The starting design is an antibody Fv directed at a helix-turn-helix transcriptional regulator from Saprospiraceae, and modeling finds no reliable way for it to sit on that target. All structures and binding outcomes here are predictions from modeled complexes, not measurements.

Target sequence: MSHPSNYLRIYRKKSPLTQSDMGFLIGLKEVSNISRYEKGQRQPTIEFLLNYHHIFELSIESFYEPQSELIKGHLTERIQMLILEIKKSNNTLKNNPRINFLEQIIIRLTNYINQ

Starting design: VH: EVQLVQSGAEVKKPGESLKISCKGSGYSFTLYLIGWVRQMPGKGLEWMGIINPIVSKARYSPSFQGQVTISADKSITTAYLQWSSLKASDTAMYYCARFEKFPLKFRFDLWGQGTLVTVSS VL: DIVMTQTPLSSPVTLGQPASISCRSSQSLQKSPLRNLLSWLQQRPGQPPRLLIYEASNRDSGVPDRFSGSGAGTDFTLKISRVEAEDVGVYYCMQLLIAPATFGGGTKVEIK

Structure prediction before any mutation:
């Protein structure tokens, strides 16, 4: 089985709540959208995600750890490219704070242990 | 060939300095962290620290903080482990290993061959 | 620091028979629903450590399927279904959840 794109279904199934219960709580007219969101077949709205966040007391990132990890990798690569581009300019007073900020992002994204 | 190649065995006297190396090749060096592990003769594995070569920032196990220096030179895809003043108790095998955090894999998937450091009078 | 306790200390085994190694952590290694940050390493005599299993149950590339990892939370097991002569060595569990990373004390597998 392939790795799921999100953990919405996994965390809901750890609770006693059904998809129907979630539809009632969120105020959705069509419960079938919950199944699509949970399977990764459709992107949920921010409102939907905030309801899961409040109901299950988990961050949106916790539901989307698979995608978050891929984004961190891609973002790290793009930050490195941006630092190299900035270094082509000799405007050190403006550019040094920019490079420092970007490097702090890399440190945060690539620490192997939660801080 | 994806590999980590460490510098050769060292025989040193107490008080001498030493810098051993770990060169990565065959992969994008800056996408991985490099960690260092000590194995004292006949003993298990001990984690010393890890470095992010993008920014040359190292983190150390508390037992090794202030005892060694971990550094990297990404331009030659090499990490280093360094002592300013060796002790006989530093006699051990030292391994480097790379850490793959992304995507969704927390593992040290590639290990160097080891560098034997012998410190004796 | 997370303390990792391995048992047994030594596992003499007859060729072709199974071996089972246990690793217990002082706190949960579960990062998320599908992920426990526990690796198993093999160190053959005179060789560097080699990754066998990552995130509790995933075999690394090129690792024979006779090696399997299982467990979650604080209790983990490495199994070798049919031990071969080349499996002689010391096996370590290693946690990757909280700095500093820590290892179990090792389990020596040998042919009796």
């Amino acid at each position: 089985m392939s790795h799921p794109s999100n953990y919405l279904r996994i965390y809901r199934k750890k609770s006693p709540l059904t998809q129907s219960d979630m539809g009632f709580l969120i105020g959705l007219k069509e419960v079938s959208n919950i199944s699509r969101y949970e399977k990764g077949q459709r992107q949920p709205t921010i409102e939907f995600l905030l309801n899961y966040h409040h109901i299950f007391e988990l961050s949106i990132e916790s539901f989307y750890e698979p995608q978050s990890e891929l984004i961190k990798g891609h973002l790290t690569e793009r930050i490195q490219m941006l630092i190299l581009e900035i270094k082509k300019s000799n405007n050190t007073l403006k550019n040094n704070p920019r490079i420092n900020f970007l490097e702090q992002i890399i440190i945060r994204l690539t620490n192997y242990i939660n801080q | 060939e994806v590999q980590l190649v460490q510098s050769g065995a060292e025989v040193k006297k107490p008080g001498e300095s030493l810098k051993i190396s770990c060169k990565g090749s065959g992969y994008s060096f800056t996408l991985y962290l490099i960690g260092w592990v000590r194995q004292m003769p006949g003993k298990g594995l001990e984690w010393m620290g890890i470095i992010n070569p993008i920014v040359s920032k190292a983190r150390y196990s508390p037992s090794f903080q202030g005892q060694v220096t971990i550094s990297a030179d990404k331009s030659i895809t090499t990490a280093y482990l360094q002592w300013s003043s060796l002790k006989a108790s530093d006699t051990a095998m030292y391994y480097c290993a790379r850490f793959e955090k992304f995507p969704l894999k927390f593992r040290f998937d590639l290990w160097g061959q080891g560098t034997l450091v012998t410190v004796s009078s | 620091d997370i303390v990792m306790t391995q048992t047994p200390l030594s596992s003499p085994v007859t060729l072709g028979q199974p071996a089972s190694i246990s690793c217990r952590s002082s706190q949960s290694l579960q990062k998320s629903p599908l992920r426990n940050l526990l690796s198993w390493l093999q160190q053959r005599p005179g060789q560097p450590p080699r990754l066998l299993i990552y995130e509790a149950s995933n075999r690394d590339s090129g690792v024979p399927d006779r090696f399997s990892g299982s467990g979650a939370g604080t209790d983990f097991t490495l199994k070798i279904s049919r031990v071969e002569a080349e499996d002689v060595g010391v096996y370590y569990c290693m946690q990757l959840l909280i700095a500093p990373a820590t290892f179990g004390g090792g389990t020596k597998v040998e042919i009796k």

Numbering runs sequentially along each chain, not by an antibody scheme. Binder residues carry the label VH or VL, and the others belong to the target. Each step makes a change to the incumbent, the best design so far.

The first step is K to Y at position 57 of VH, in CDR-H2. Without a settled pose, the lysine has no contacts we can assign. Predicted binding seems stronger than for the start, and the variant becomes the incumbent. The Fv now takes a definite position, with the tyrosine against target I107. An aromatic ring probably suits this hydrophobic helix residue better than a flexible, charged lysine does.

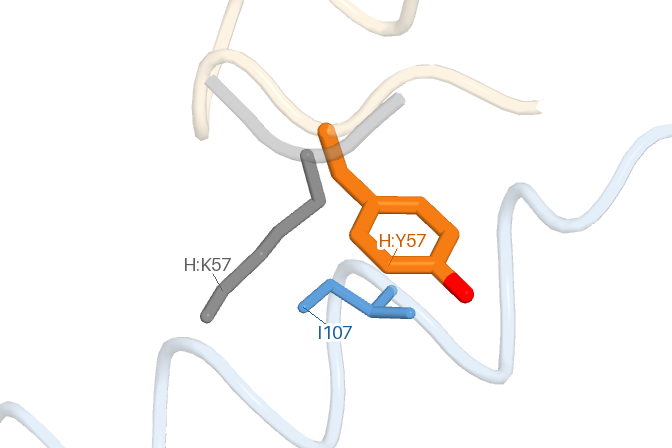
K to Y at VH position 57 beside target I107, with the old side chain gray, the new one orange and the target residue blue. Throughout, dashed lines are the polar contacts of just the one model drawn; the discussion ignores those that don't recur across predictions.

Next comes P to L at position 33 of VL, in CDR-L1, where the proline rests on target Y7, I10 and Y11. Modeling suggests that the binder loses affinity, so proline stays. The variant cannot be placed with confidence. Leucine is also hydrophobic, which suggests that the patch depends on proline's compact ring or its restraint of the loop.

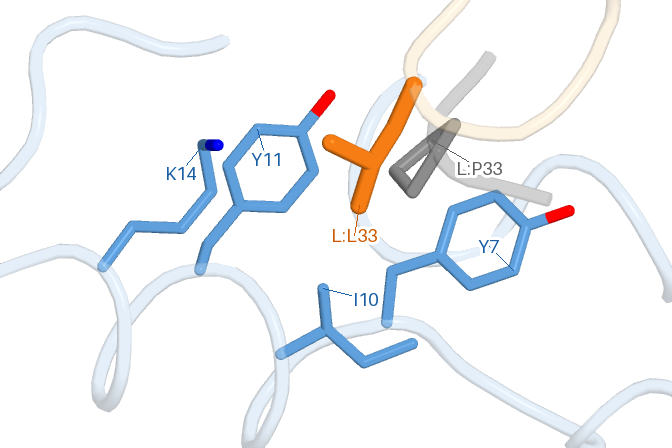
P to L at VL position 33, with target Y7, I10, Y11 and K14.

In CDR-L3, L to F at position 96 of VL replaces a leucine that only grazes target I113. With this change, the binder is expected to bind much less strongly, and the incumbent stands. No dependable pose remains. So faint a contact does not explain the loss, though the larger ring may disturb the binder's own packing.

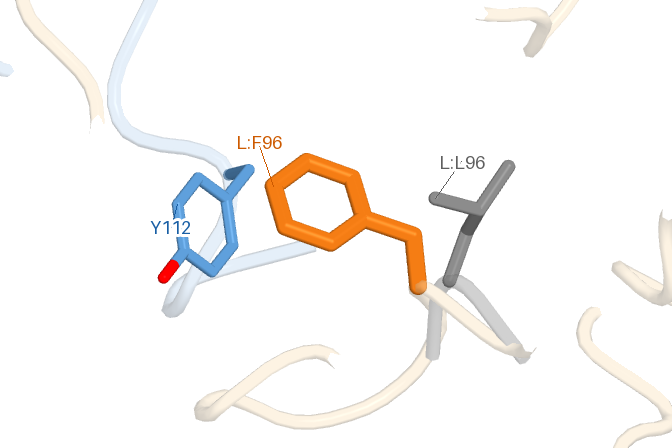
L to F at VL position 96, with target Y112.

In the same loop, I to M at position 98 of VL alters another residue that brushes target I113. The change is predicted to be binding-neutral and is not kept. Methionine meets I113 just as lightly, while VH F102 picks up a contact with target E69. Neither side chain seems to bury enough surface here to matter.

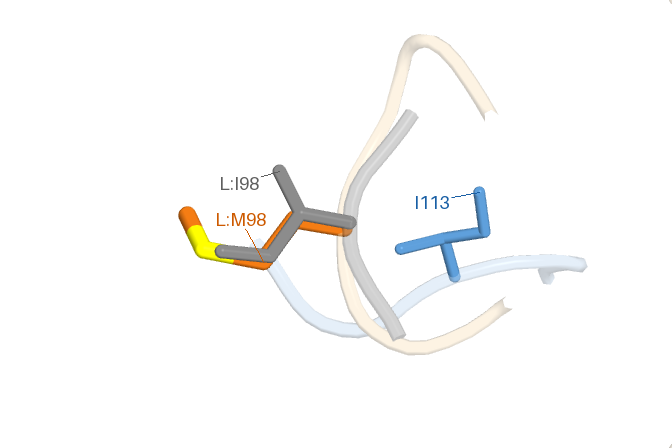
I to M at VL position 98, with target I113.

The next step is S to L at position 32 of VL, in CDR-L1. The serine lies against target Y7 and hydrogen-bonds to both Y7 and E65. In the computed comparison, the variant binds far less strongly than the incumbent and is dropped. Its placement becomes uncertain. Leucine has no hydroxyl, so it probably removes a polar anchor while putting a greasy group beside a carboxylate.

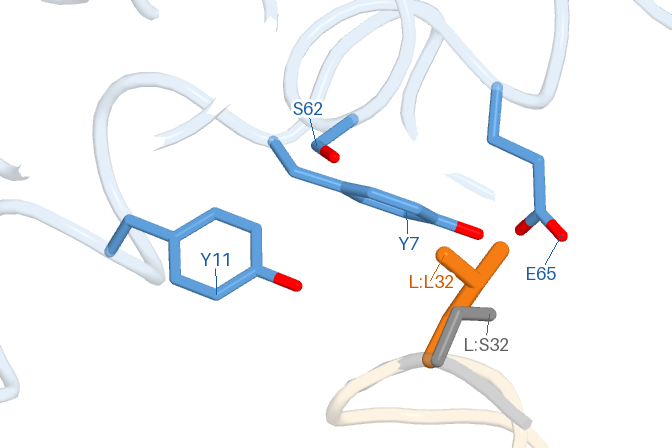
S to L at VL position 32, overlaid on the earlier design's pose, with target Y7, Y11, S62 and E65.

Y to I at position 54 of VL changes a framework residue that has no consistent contact with the target. Predicted binding strength is far lower than for the incumbent, so tyrosine remains. The model no longer settles on a pose. Target contacts do not account for this; perhaps the ring supports neighboring loops in a way isoleucine cannot.

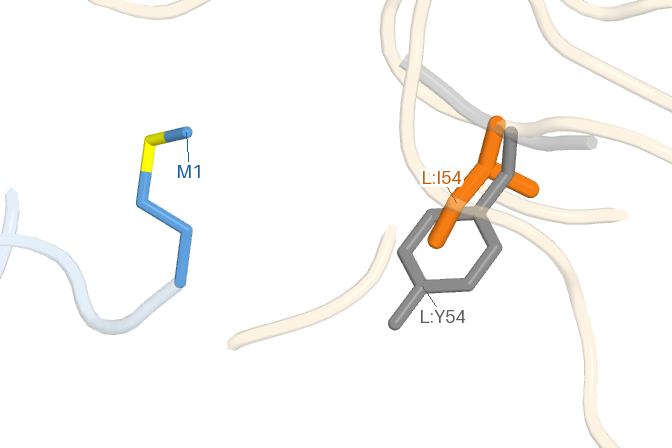
Y to I at VL position 54, with target M1.

In CDR-H3, consider L to I at position 104 of VH. The leucine nestles against target H3, P66 and E69. Modeling indicates a large loss of affinity, and leucine is retained. The variant has no trustworthy pose. Because the two side chains are isomers, shape is the likely cause: isoleucine branches nearer the backbone, which may alter both the fit and the loop's conformation.

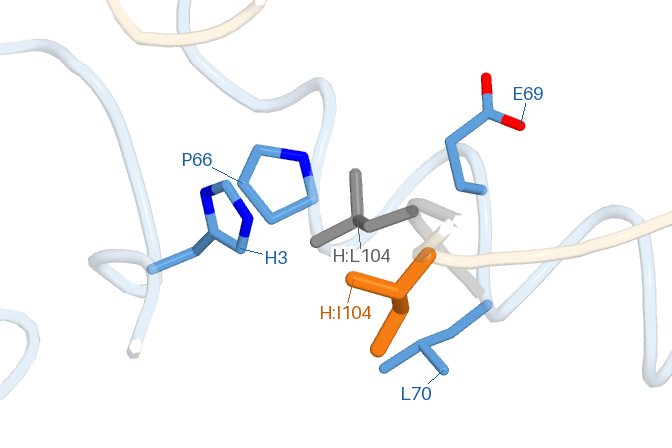
L to I at VH position 104, with target H3, P66, E69 and L70.

Also in CDR-H3 is K to Q at position 101 of VH, where the lysine leans on target T110. Changed this way, the binder is expected to bind more strongly, and the new incumbent carries VH Q101 alongside VH Y57. Glutamine keeps the packing and adds hydrogen bonds to the T110 backbone and to Q115. Nearby, VH F102 gains contacts with target E69 and L109, and VH P103 with E69. The neutral amide may help both by pairing with polar groups and by letting the loop sit closer.

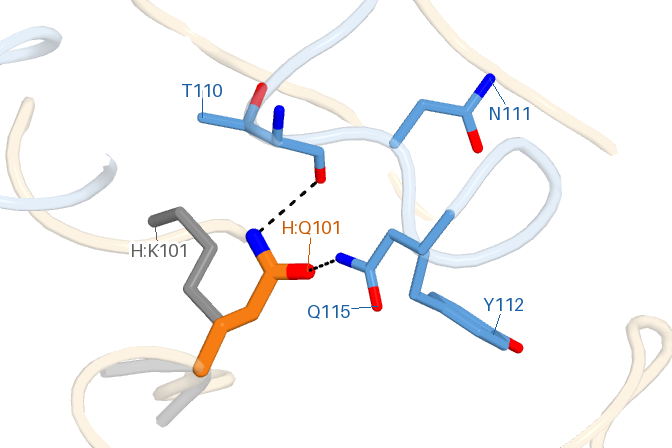
K to Q at VH position 101, with target T110, N111, Y112 and Q115.

We return to CDR-L1 for S to Y at position 32 of VL. In the present incumbent, the serine hydrogen-bonds to target E65. The change is a predicted loss for binding and is set aside. Tyrosine lies against Y7 and E65 but lacks that bond. Elsewhere, VH Y57 reaches I113 and VH R59 bonds to the Q115 backbone, while VH L31 leaves E77, VH P103 leaves E69, and VH Q101 loses its bond to the T110 backbone. Both replacements tried here are bulkier than serine, so the site appears to prefer a small hydrogen-bond donor.

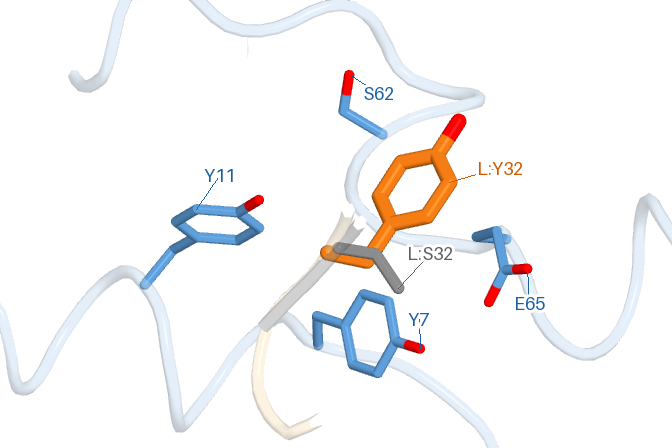
S to Y at VL position 32, with target Y7, Y11, S62 and E65.

I to F at position 54 of VH changes a CDR-H2 residue that sits against target Q80 and I106. As modeled, the variant binds more strongly than the incumbent and takes its place. Phenylalanine keeps both contacts and extends to I83. The backbone of VH T30 gains a hydrogen bond to Q80, although VH Q101 loses its bond to the T110 backbone. The ring plausibly covers more of the hydrophobic surface between two target helices.

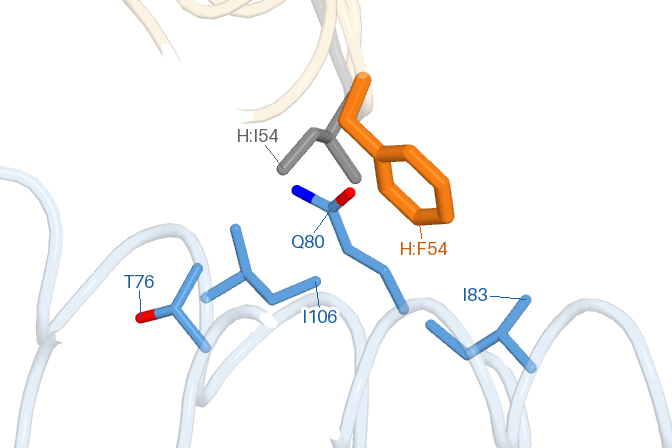
I to F at VH position 54, with target T76, Q80, I83 and I106.

In CDR-H1, L to N at position 31 of VH replaces a leucine in contact with target E77. Predicted binding seems level with the incumbent, which is retained. Asparagine only skims E77 and Q80. The leucine's packing may be worth little, or a polar side chain in these polar surroundings may offset its loss.

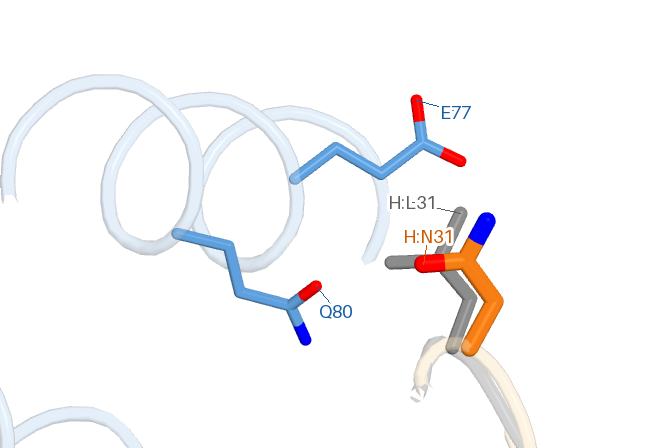
L to N at VH position 31, with target E77 and Q80.

Now take I to L at position 98 of VL, where the isoleucine still makes only glancing contact with target I113. Modeling suggests that affinity is unchanged, and isoleucine stays. Leucine lightly meets I113, N114 and Q115, and VL A99 forms a backbone-to-backbone hydrogen bond with N114. These contacts lie at the target's chain end, where mobility may limit their value.

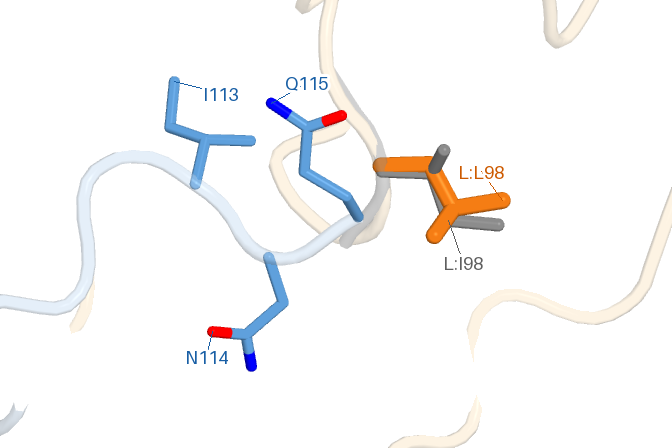
I to L at VL position 98, with target I113, N114 and Q115.

N to F at position 52 of VH, in CDR-H2, replaces an asparagine that hydrogen-bonds to target T110. The binder is expected to bind about as strongly as before, so the change is not carried forward. Phenylalanine gives up the bond and lies against I106 and T110. The added packing probably compensates for the missing polar interaction.

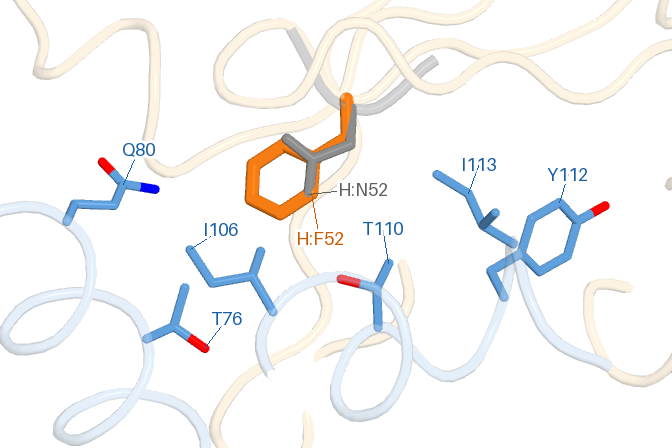
N to F at VH position 52, with target T76, Q80, I106, T110, Y112 and I113.

F to G at position 106 of VH removes a CDR-H3 side chain with no lasting target contact. The change is computed to be binding-neutral, and the incumbent is unchanged. Glycine just reaches target Y112, and VH R59 gains a contact with N111. This ring seems to contribute little to binding, directly or through the loop's shape.

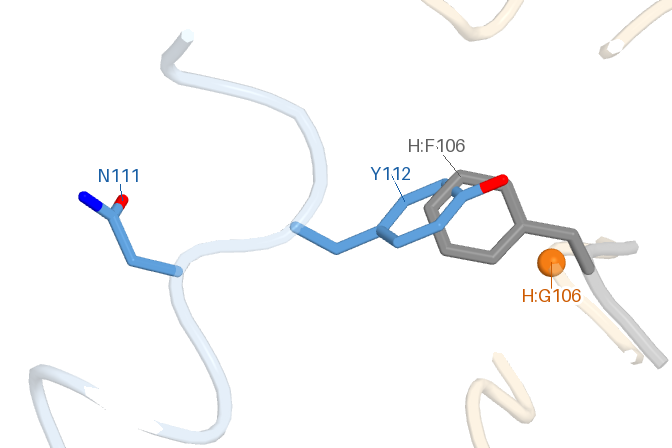
F to G at VH position 106, with target N111 and Y112.

The best design overall carries three changes, all in VH: K to Y at position 57, K to Q at position 101 and I to F at position 54. It is predicted to bind far better than the start, with moderate confidence in the modeled interface.

Final design: VH: EVQLVQSGAEVKKPGESLKISCKGSGYSFTLYLIGWVRQMPGKGLEWMGIINPFVSYARYSPSFQGQVTISADKSITTAYLQWSSLKASDTAMYYCARFEQFPLKFRFDLWGQGTLVTVSS VL: DIVMTQTPLSSPVTLGQPASISCRSSQSLQKSPLRNLLSWLQQRPGQPPRLLIYEASNRDSGVPDRFSGSGAGTDFTLKISRVEAEDVGVYYCMQLLIAPATFGGGTKVEIK

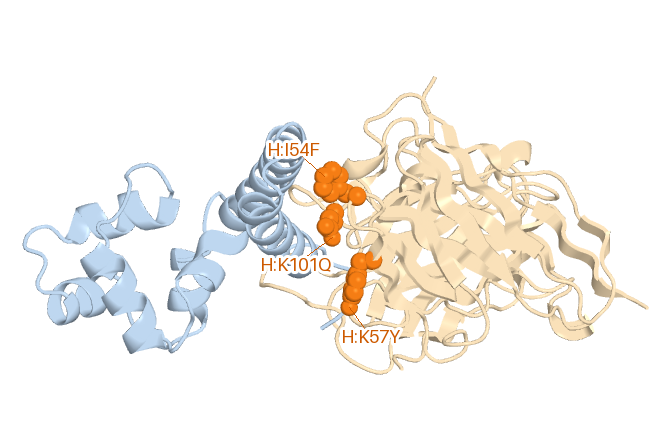
The whole final complex, with the target pale blue, the binder pale orange and the side chains that differ from the start as orange spheres.

For this target, the predictions favor a hydrophobic CDR-H2 surface against the helices bearing I83, I106 and I107, with aromatic rings at VH positions 54 and 57 flanking VH V55. Around that patch, VH T30 bonds to Q80 and VH N52 to T110, while VH I50 and VH W47 meet Y112 and I113. In CDR-H3, VH F102, VH P103 and VH L104 cover the helix from P66 to G73, with leucine's shape strongly preferred to isoleucine's. Glutamine is favored over lysine at VH position 101, although its hydrogen bonds do not all persist. Near the target's N-terminus, the models favor a small donor at VL position 32 for E65 and proline at VL position 33 for Y7, I10 and Y11. VL L34 adds packing there, and VL R35 forms a salt bridge with E65.

The replacements tried at VH positions 31, 52 and 106 and VL position 98 make little predicted difference. The predictions argue against bulky side chains at VL position 32, leucine at VL position 33 and isoleucine at VH position 104. They also favor keeping VL Y54 and VL L96, since a residue with little or no target contact can still be costly to replace.